Substitutions in a minibinder against a carboxymuconolactone decarboxylase family protein

The target was an archaeal protein of the carboxymuconolactone decarboxylase family.

Target sequence: MGGRKMRSGDEALKAFQKFSEDFPEDFQKFTTFASKPYMFFDPKTRELIITTILAAKGYESEFKFHLNELMRNGFTTEELKNLLLLLLIYLGAPKFLQVFRWCKEEGKL

Starting binder sequence: SRSRRGNRSRREVEEELTELREAKKFIRKEKKVVRRRLEELDDDDDDARANYEFELWYLDAIEKSLSKQEREAEREL

Co-folded model of the target and the binder:
Amino acid sequence: MGGRKMRSGDEALKAFQKFSEDFPEDFQKFTTFASKPYMFFDPKTRELIITTILAAKGYESEFKFHLNELMRNGFTTEELKNLLLLLLIYLGAPKFLQVFRWCKEEGKL
Amino acid sequence: SRSRRGNRSRREVEEELTELREAKKFIRKEKKVVRRRLEELDDDDDDARANYEFELWYLDAIEKSLSKQEREAEREL
């Protein structure tokens, strides 16, 4: 893969800015609702949920970003190993091996 | 408009205000974390920078929406 790729954060920002510009009232309603997960889940739990979803969907760049944030929020290497065991059980060996490699590439294993 | 429901009880409005203020507290806390992450980025991690910049913009938009709702609810009291 030799081509340059737009950064996922830039893509998200452009999409949400256009949403906010084209549909300001709907965007305001969305942002009002969007606050709830920050109240409901502590940051470690929230990042764990996000990281697990990204692993399952196969979004490598986004997984690596949120894995780093998850670890910064106090997720330990022991917890990460046990997460990977859950991935093996529920998603199978190919997905487990893929995500295991991503964790090693990020230096978290 | 004048009032969303016109006949909401004082208790209902006060409960909403409590929830809005708590939500803002959590959003502000998260914004501080993201700002700190951006300040700590002194390497060439352009992808992480873009992700944190999006998160900060997004959290700021949420906070502004909560503040607007807070002002509207305060007018009902």

All structures here were computed models of the binder with its target, and all binding outcomes were predictions drawn from them, not measurements.

The first mutant carried R37M and Y52W, which left predicted binding about unchanged. Binder R37 had formed a salt bridge with target E69, and binder Y52 had hydrogen-bonded to target E69 and R72. Those links disappeared as the binder shifted and both new side chains settled against target Y59, perhaps an even exchange of polar contacts for packing. The starting design remained the incumbent, the best design so far and the parent of the next mutant.

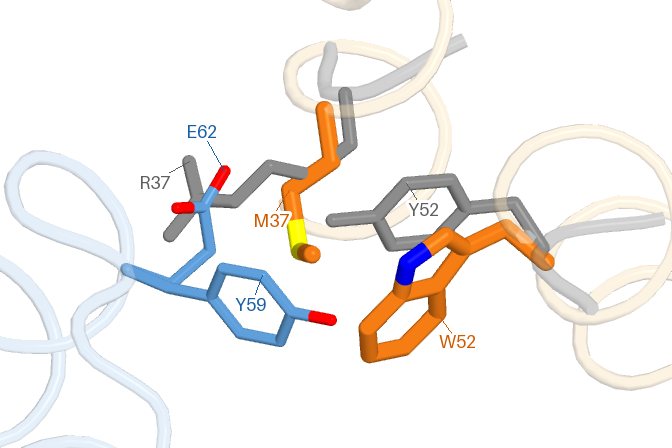
R37M and Y52W near target Y59 and E62, with the old binder laid onto the new pose, old side chains in gray, new ones in orange and target residues in blue. These views use one predicted model apiece and draw its polar contacts as dashes; the discussion ignores those that don't recur across predictions.

The binder bearing A23S and E55I was predicted to fall far short of the incumbent. Binder A23 in helix 1 had rested on target M39, and binder E55 in helix 2 on target F65. The mutant could not be placed reliably on the target, so there were no new contacts to explain the loss.

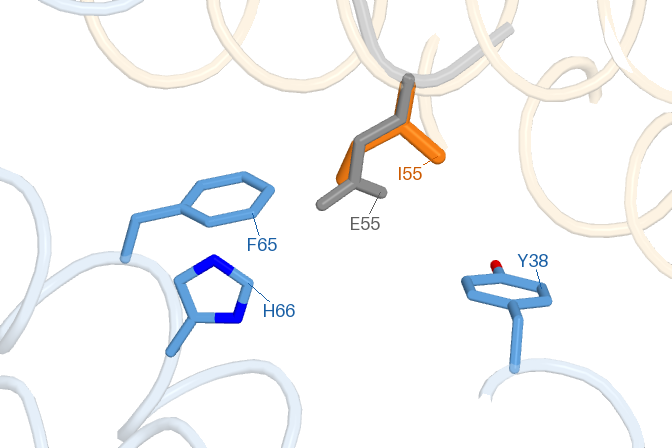
E55I with target Y38, F65 and H66.

E30W and A48L likely made a looser binder than the incumbent, according to the prediction. Binder E30 had lain against target Y38 and paired with target R46, whereas neither the tryptophan nor the new leucine found a stable partner, and the pose moved. Losing the salt bridge was a plausible cause, though the two substitutions were not separated.

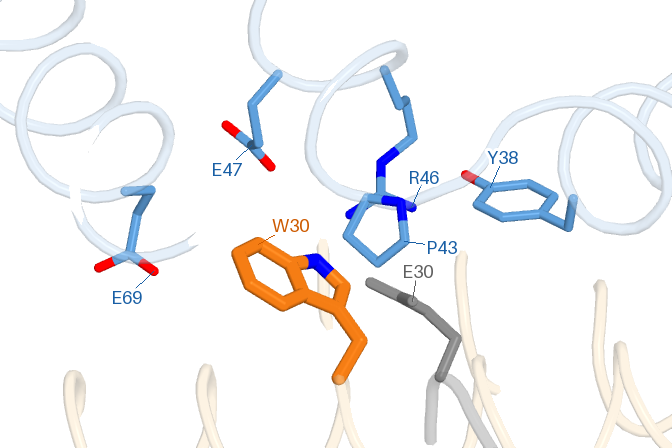
E30W with target Y38, P43, R46, E47 and E69.

R37K with A50R was worth a look because it severely impaired predicted binding. The lysine kept the charge that had paired with target E69, while the arginine put a long cationic chain where binder A50 had fitted against target R7 and G9. Crowding or repulsion there was conceivable, but the mutant yielded no trustworthy pose in which to check.

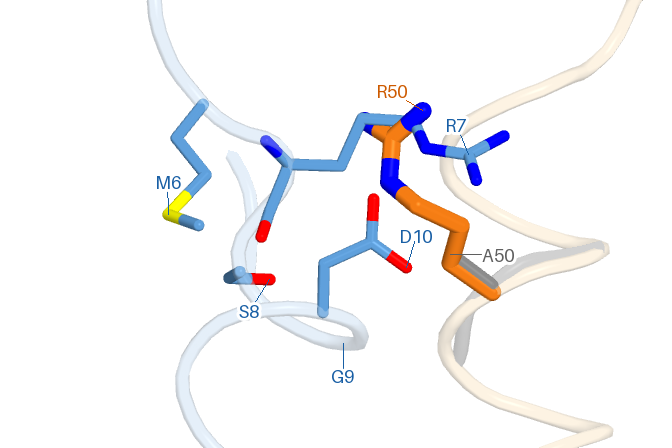
A50R beside target M6 through D10, with the mutant laid onto the incumbent's pose.

Next came Y52K and F54L, which made little difference to predicted binding. In a shifted pose, binder K52 formed a salt bridge with target E62 in place of the tyrosine's contacts with target F65, E69 and R72. Binder L54 lost target G9 but still met A12, L13 and F16, suggesting that leucine could cover much of this nonpolar patch.

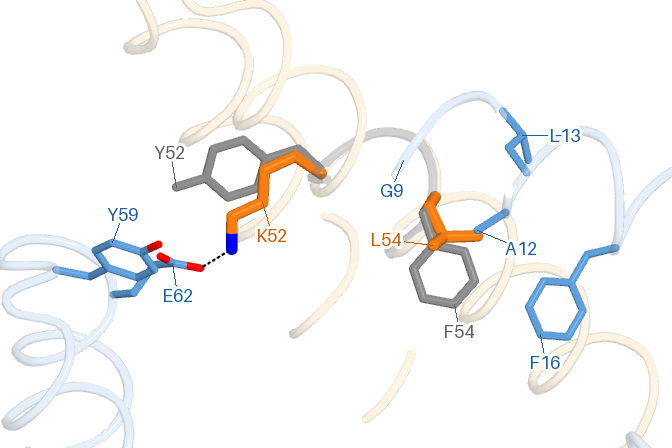
F54L and Y52K with target G9, A12, L13, F16, Y59 and E62, the old binder laid onto the new pose.

The mutant with F54M and I62R underperformed the incumbent by a wide margin in the prediction. Binder F54 had covered the patch around target L13 and F16, and binder I62 had nestled against target T31, A34 and S35. That uncharged surface may have been a poor home for arginine, although without a dependable model of the complex neither substitution could be blamed.

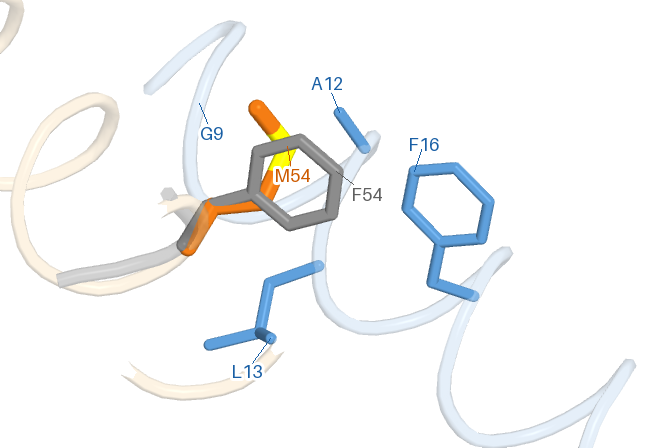
F54M with target G9, A12, L13 and F16.

R37E and K68N were expected to make the binder neither tighter nor looser. The charge reversal ended the salt bridge to target E69, and in a new pose binder E37 hydrogen-bonded to target S61 and the backbone of E62. Binder N68 did not keep the lysine's hydrogen bond to target Q28. The gains apparently offset the losses.

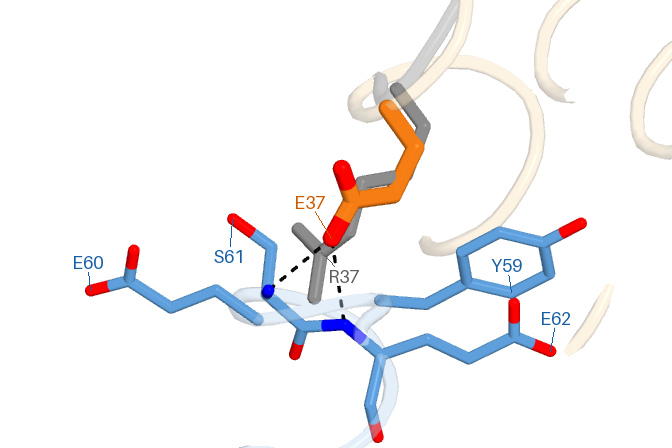
R37E with target Y59 through E62, the old binder laid onto the new pose.

F26A with S65T merited attention because it improved predicted binding. Binder F26 had leaned on target M39, which the alanine only grazed. Binder T65 kept the serine's hydrogen bond to target T31, gave up those to Q28 and T32, and sat against both target threonines. Its extra methyl group may have suited that surface, or removing the bulky ring may have eased the fit of helix 1. This mutant became the incumbent, and both substitutions were carried forward.

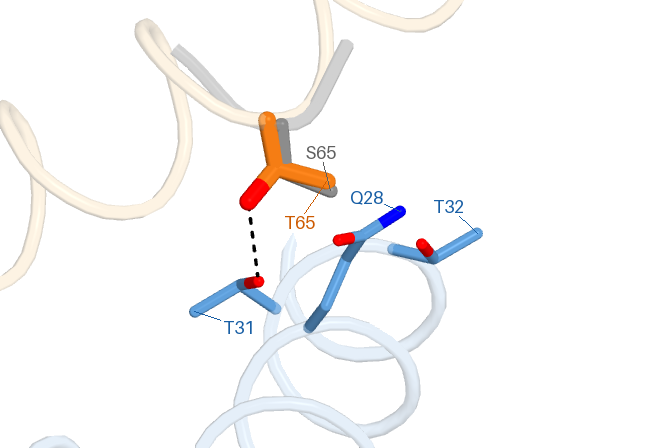
S65T with target Q28, T31 and T32.

The following mutant combined R37M and A50K, which hurt predicted binding. Binder M37 still touched target R72 but could not pair with E69. Binder K50 gained a salt bridge to target D10 but lost the alanine's contact with target R7, and the backbone hydrogen bond between binder D46 and that arginine went too. The new charge pair seemingly did not cover these losses.

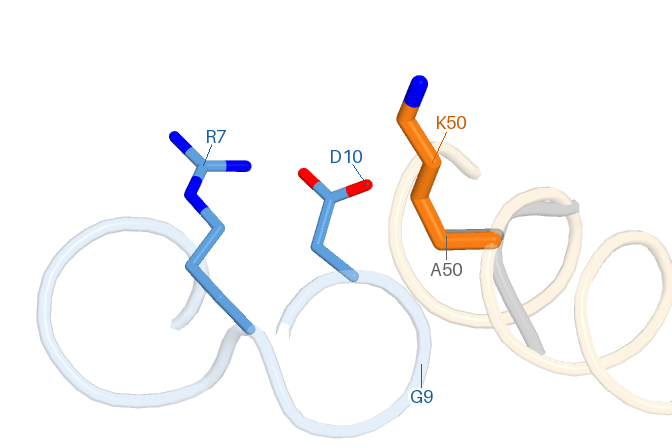
A50K with target R7, G9 and D10.

The binder bearing E55D and L66I was predicted to perform like the incumbent. The shorter binder D55 largely withdrew from target F65, while binder A48 came into contact with that ring, possibly compensating. Binder position 66 only brushed target S35 with either side chain. Neither substitution was kept.

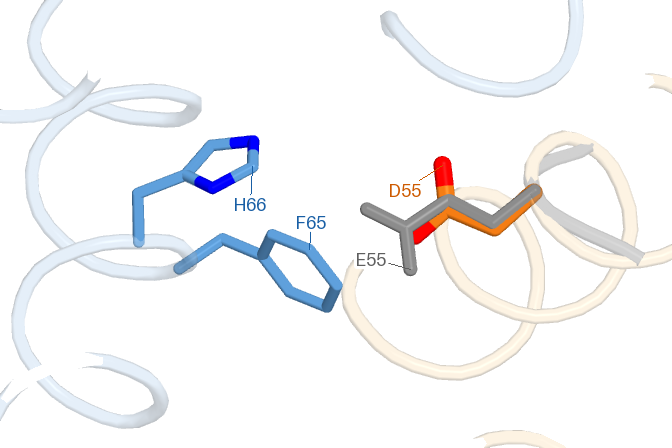
E55D with target F65 and H66.

A23R and Q69L likely made a tighter binder, as modeled. Where binder A23 had reached only target M39, the arginine lay along target S35, K36 and M39 and hydrogen-bonded to S35 and the backbone of T32. That reach may have outweighed the nearby positive charge of target K36. Binder L69 stayed against target T32 without the glutamine's hydrogen bond, and contacts appeared between binder E19 and target M39 and between binder Y58 and target Y38. Neither substitution was tested alone, and both joined F26A and S65T in the new incumbent.

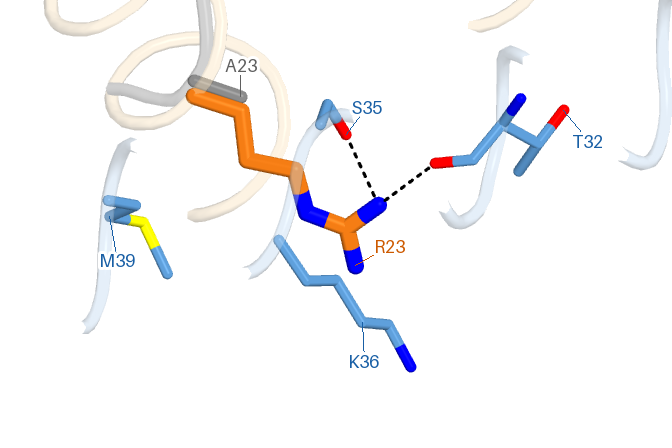
A23R with target T32, S35, K36 and M39.

A50S with N51H was of interest because it did not move predicted binding. Binder S50 kept the alanine's place against target R7 and G9 and hydrogen-bonded to the G9 backbone, as binder N51 had done before. Binder H51 bonded to target S8 and S61. The added polar contacts brought no evident benefit, perhaps because they replaced equally good bonds to water, and the incumbent stood.

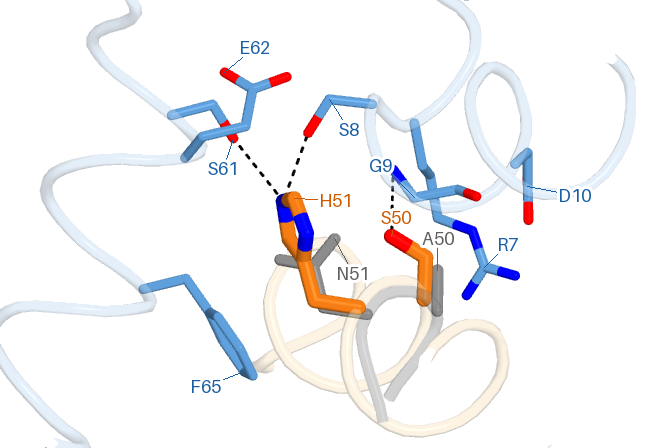
N51H and A50S with target R7 through D10, S61, E62 and F65.

Then came E22L and A50S, which left predicted binding much as it was. Binder position 22 scarcely reached target M39 as either glutamate or leucine, so the nonpolar side chain probably had little to bury. Binder S50 touched target G9 but, in this model, no longer R7.

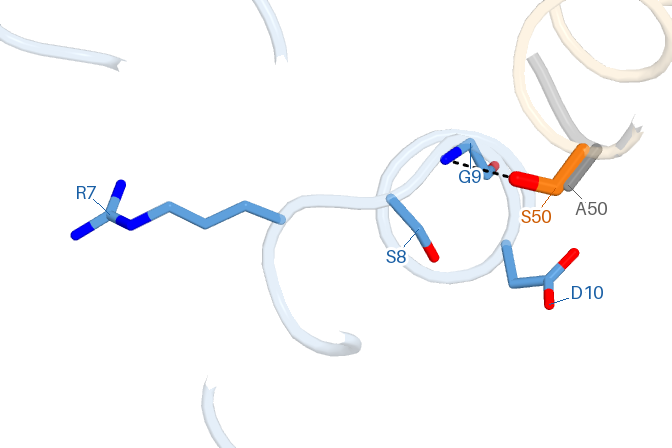
A50S with target R7, S8, G9 and D10.

The mutant carrying A50S and Y58L roughly matched the incumbent in the prediction. Binder Y58 had contacted target F16, F30 and Y38, whereas the leucine only skimmed F30. Binder S50 took over the hydrogen bond to the target G9 backbone from binder N51. The contacts did not explain why so much aromatic packing could go at no apparent cost.

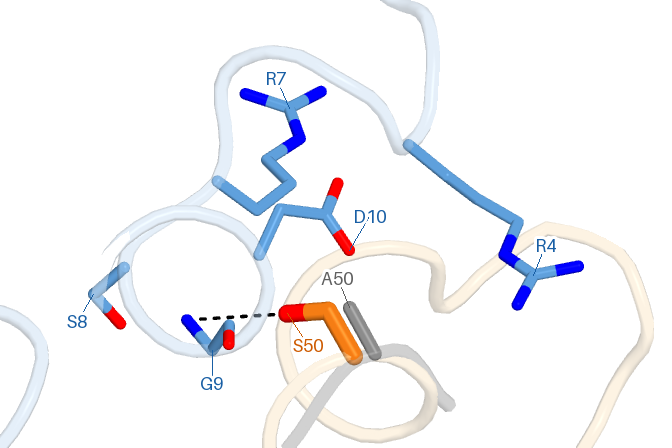
A50S with target R4 and R7 through D10.

I27Y and D47E were expected to loosen binding relative to the incumbent. Binder I27 had touched only target Y38, while the tyrosine spread onto S35 and M39 and hydrogen-bonded to the S35 backbone. Binder E47 reached target R7 and S61 more fully than the aspartate had. However, binder R23 lost its bond to target T32 and binder E19 left target M39, so the larger ring may have disturbed its neighbors.

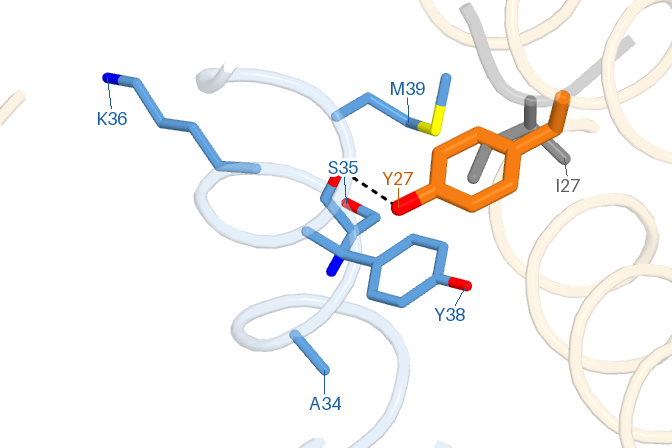
I27Y with target A34, S35, K36, Y38 and M39.

F54H with Y58F was worth a look because it weakened predicted binding. Binder H54 lost target G9 and set a more polar ring against target A12, L13 and F16, probably a poorer match. Binder F58 kept target F30 and gained A34 but left F16 and Y38. Binder N51 also lost its hydrogen bonds to target S8 and G9, so several causes were possible.

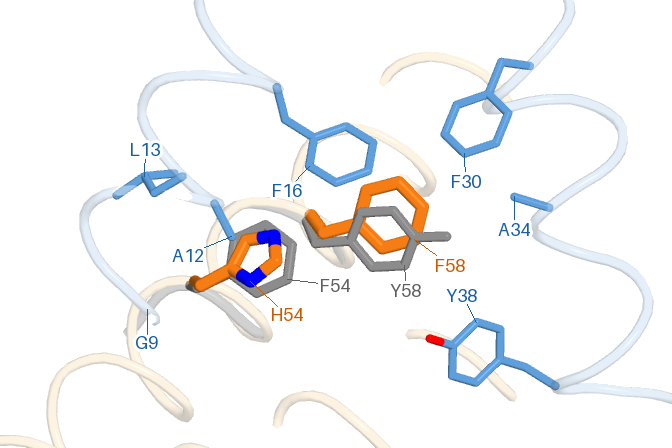
F54H and Y58F with target G9, A12, L13, F16, F30, A34 and Y38.

Another mutant paired N51R with A61F, which badly hurt predicted binding. Binder R51 exchanged the hydrogen bonds to target S8 and G9 for a salt bridge with E62 and a bond to H66. Binder F61 touched target S20 and T31 as well as the alanine's partner, F27. Meanwhile binder F54, E55 and Y58 lost target G9, F65 and Y38 respectively, suggesting that the added bulk kept helix 2 from seating closely.

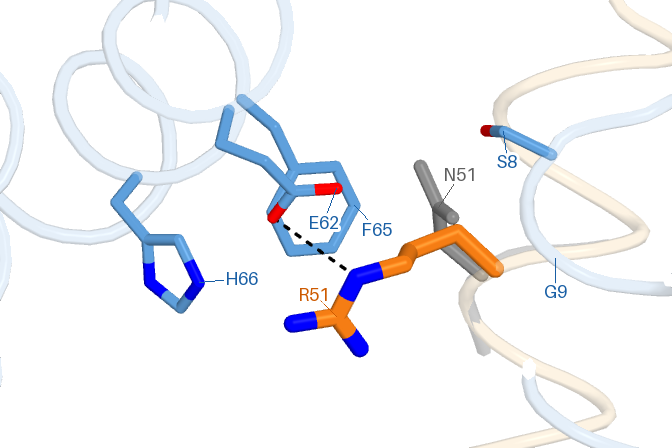
N51R with target S8, G9, E62, F65 and H66.

The binder bearing R37E and Y52R was predicted to underperform the incumbent. Both positions let go of target E69 and R72 and lay against target F65, with binder R52 also pairing with target E62. Binder R36 took over the bridge to target E69. Since earlier mutants had tolerated changes at both positions, the cost may have come from binder N51 and E55 being displaced from target F65.

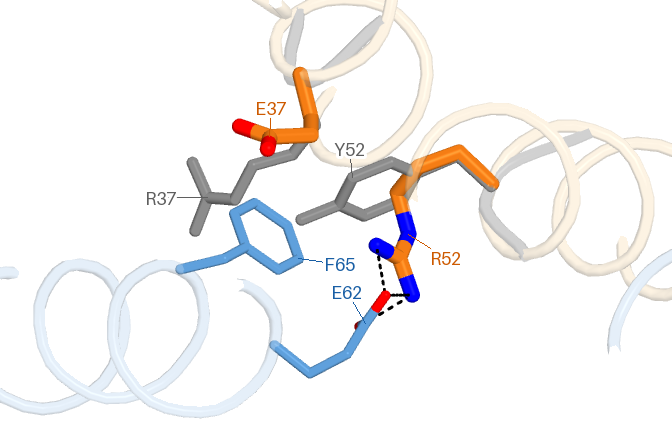
Y52R and R37E with target E62 and F65, the old binder laid onto the new pose.

A48R and F54A likely gave a looser binder, by the computed result. Binder A48 had hardly met target F65, and the arginine found a salt bridge with target E106. Binder A54 retained target G9 and L13 but could not reach A12 or F16, and binder Y52 lost its hydrogen bond to target R72. Uncovering part of the nonpolar patch plausibly cost more than the new charge pair returned.

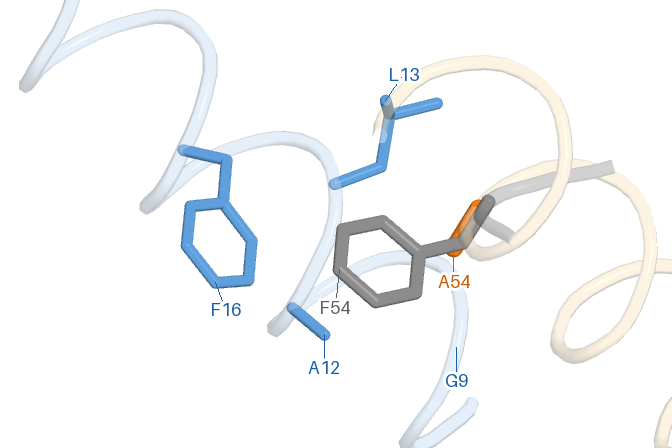
F54A with target G9, A12, L13 and F16.

The best design overall carried A23R, F26A, S65T and Q69L. It was predicted to bind far better than the starting design, and its interface was modeled with confidence.

Final binder sequence: SRSRRGNRSRREVEEELTELRERKKAIRKEKKVVRRRLEELDDDDDDARANYEFELWYLDAIEKTLSKLEREAEREL

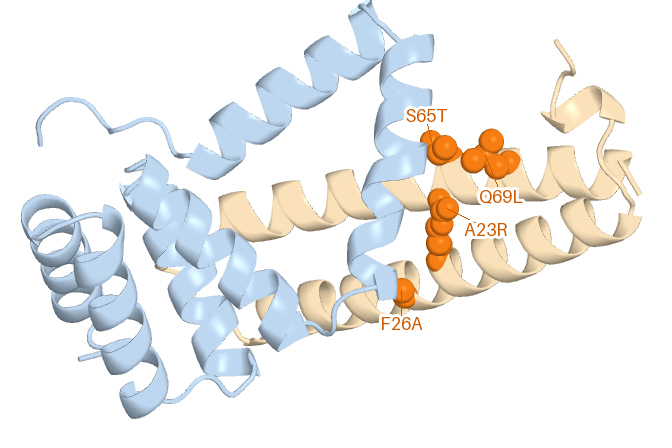
The whole final complex, with the target in pale blue, the binder in pale orange and the side chains that differ from the start as orange spheres.

Taken together, the predictions favored a binder whose helix 2 laid a nonpolar face on the target, with binder F54, W57, Y58, A61 and I62 covering the surface around target L13, F16, F27, F30 and A34. Because substitutions came in pairs, the preference at each position was an inference. Binder position 54 appeared to need a sizable hydrophobic side chain: phenylalanine or leucine served, while mutants with histidine, alanine or even methionine fared worse. Binder position 58 accepted leucine as well as tyrosine. Small residues suited the close approaches, with alanine or serine at binder position 50 against target G9 and alanine at 61 against target F27. Farther along, binder T65 and L69 supplied nonpolar contact around target T31 and T32.

On helix 1, the predictions favored a long hydrogen-bonding arginine at binder position 23 reaching target T32 and S35, alanine at 26 and isoleucine at 27 beside target Y38, and glutamate at 30 paired with target R46. Binder R37 and Y52 engaged target E69 and R72, and although some replacements were tolerated with a shift in pose, none brought a gain. The changes to avoid, judging by the mutants predicted to bind worse, were long cationic side chains at binder positions 50, 51 and 62, large aromatics at 27, 30 and 61, and the pairing of A23S with E55I. A new salt bridge was not enough to improve predicted binding where existing packing was lost along with it.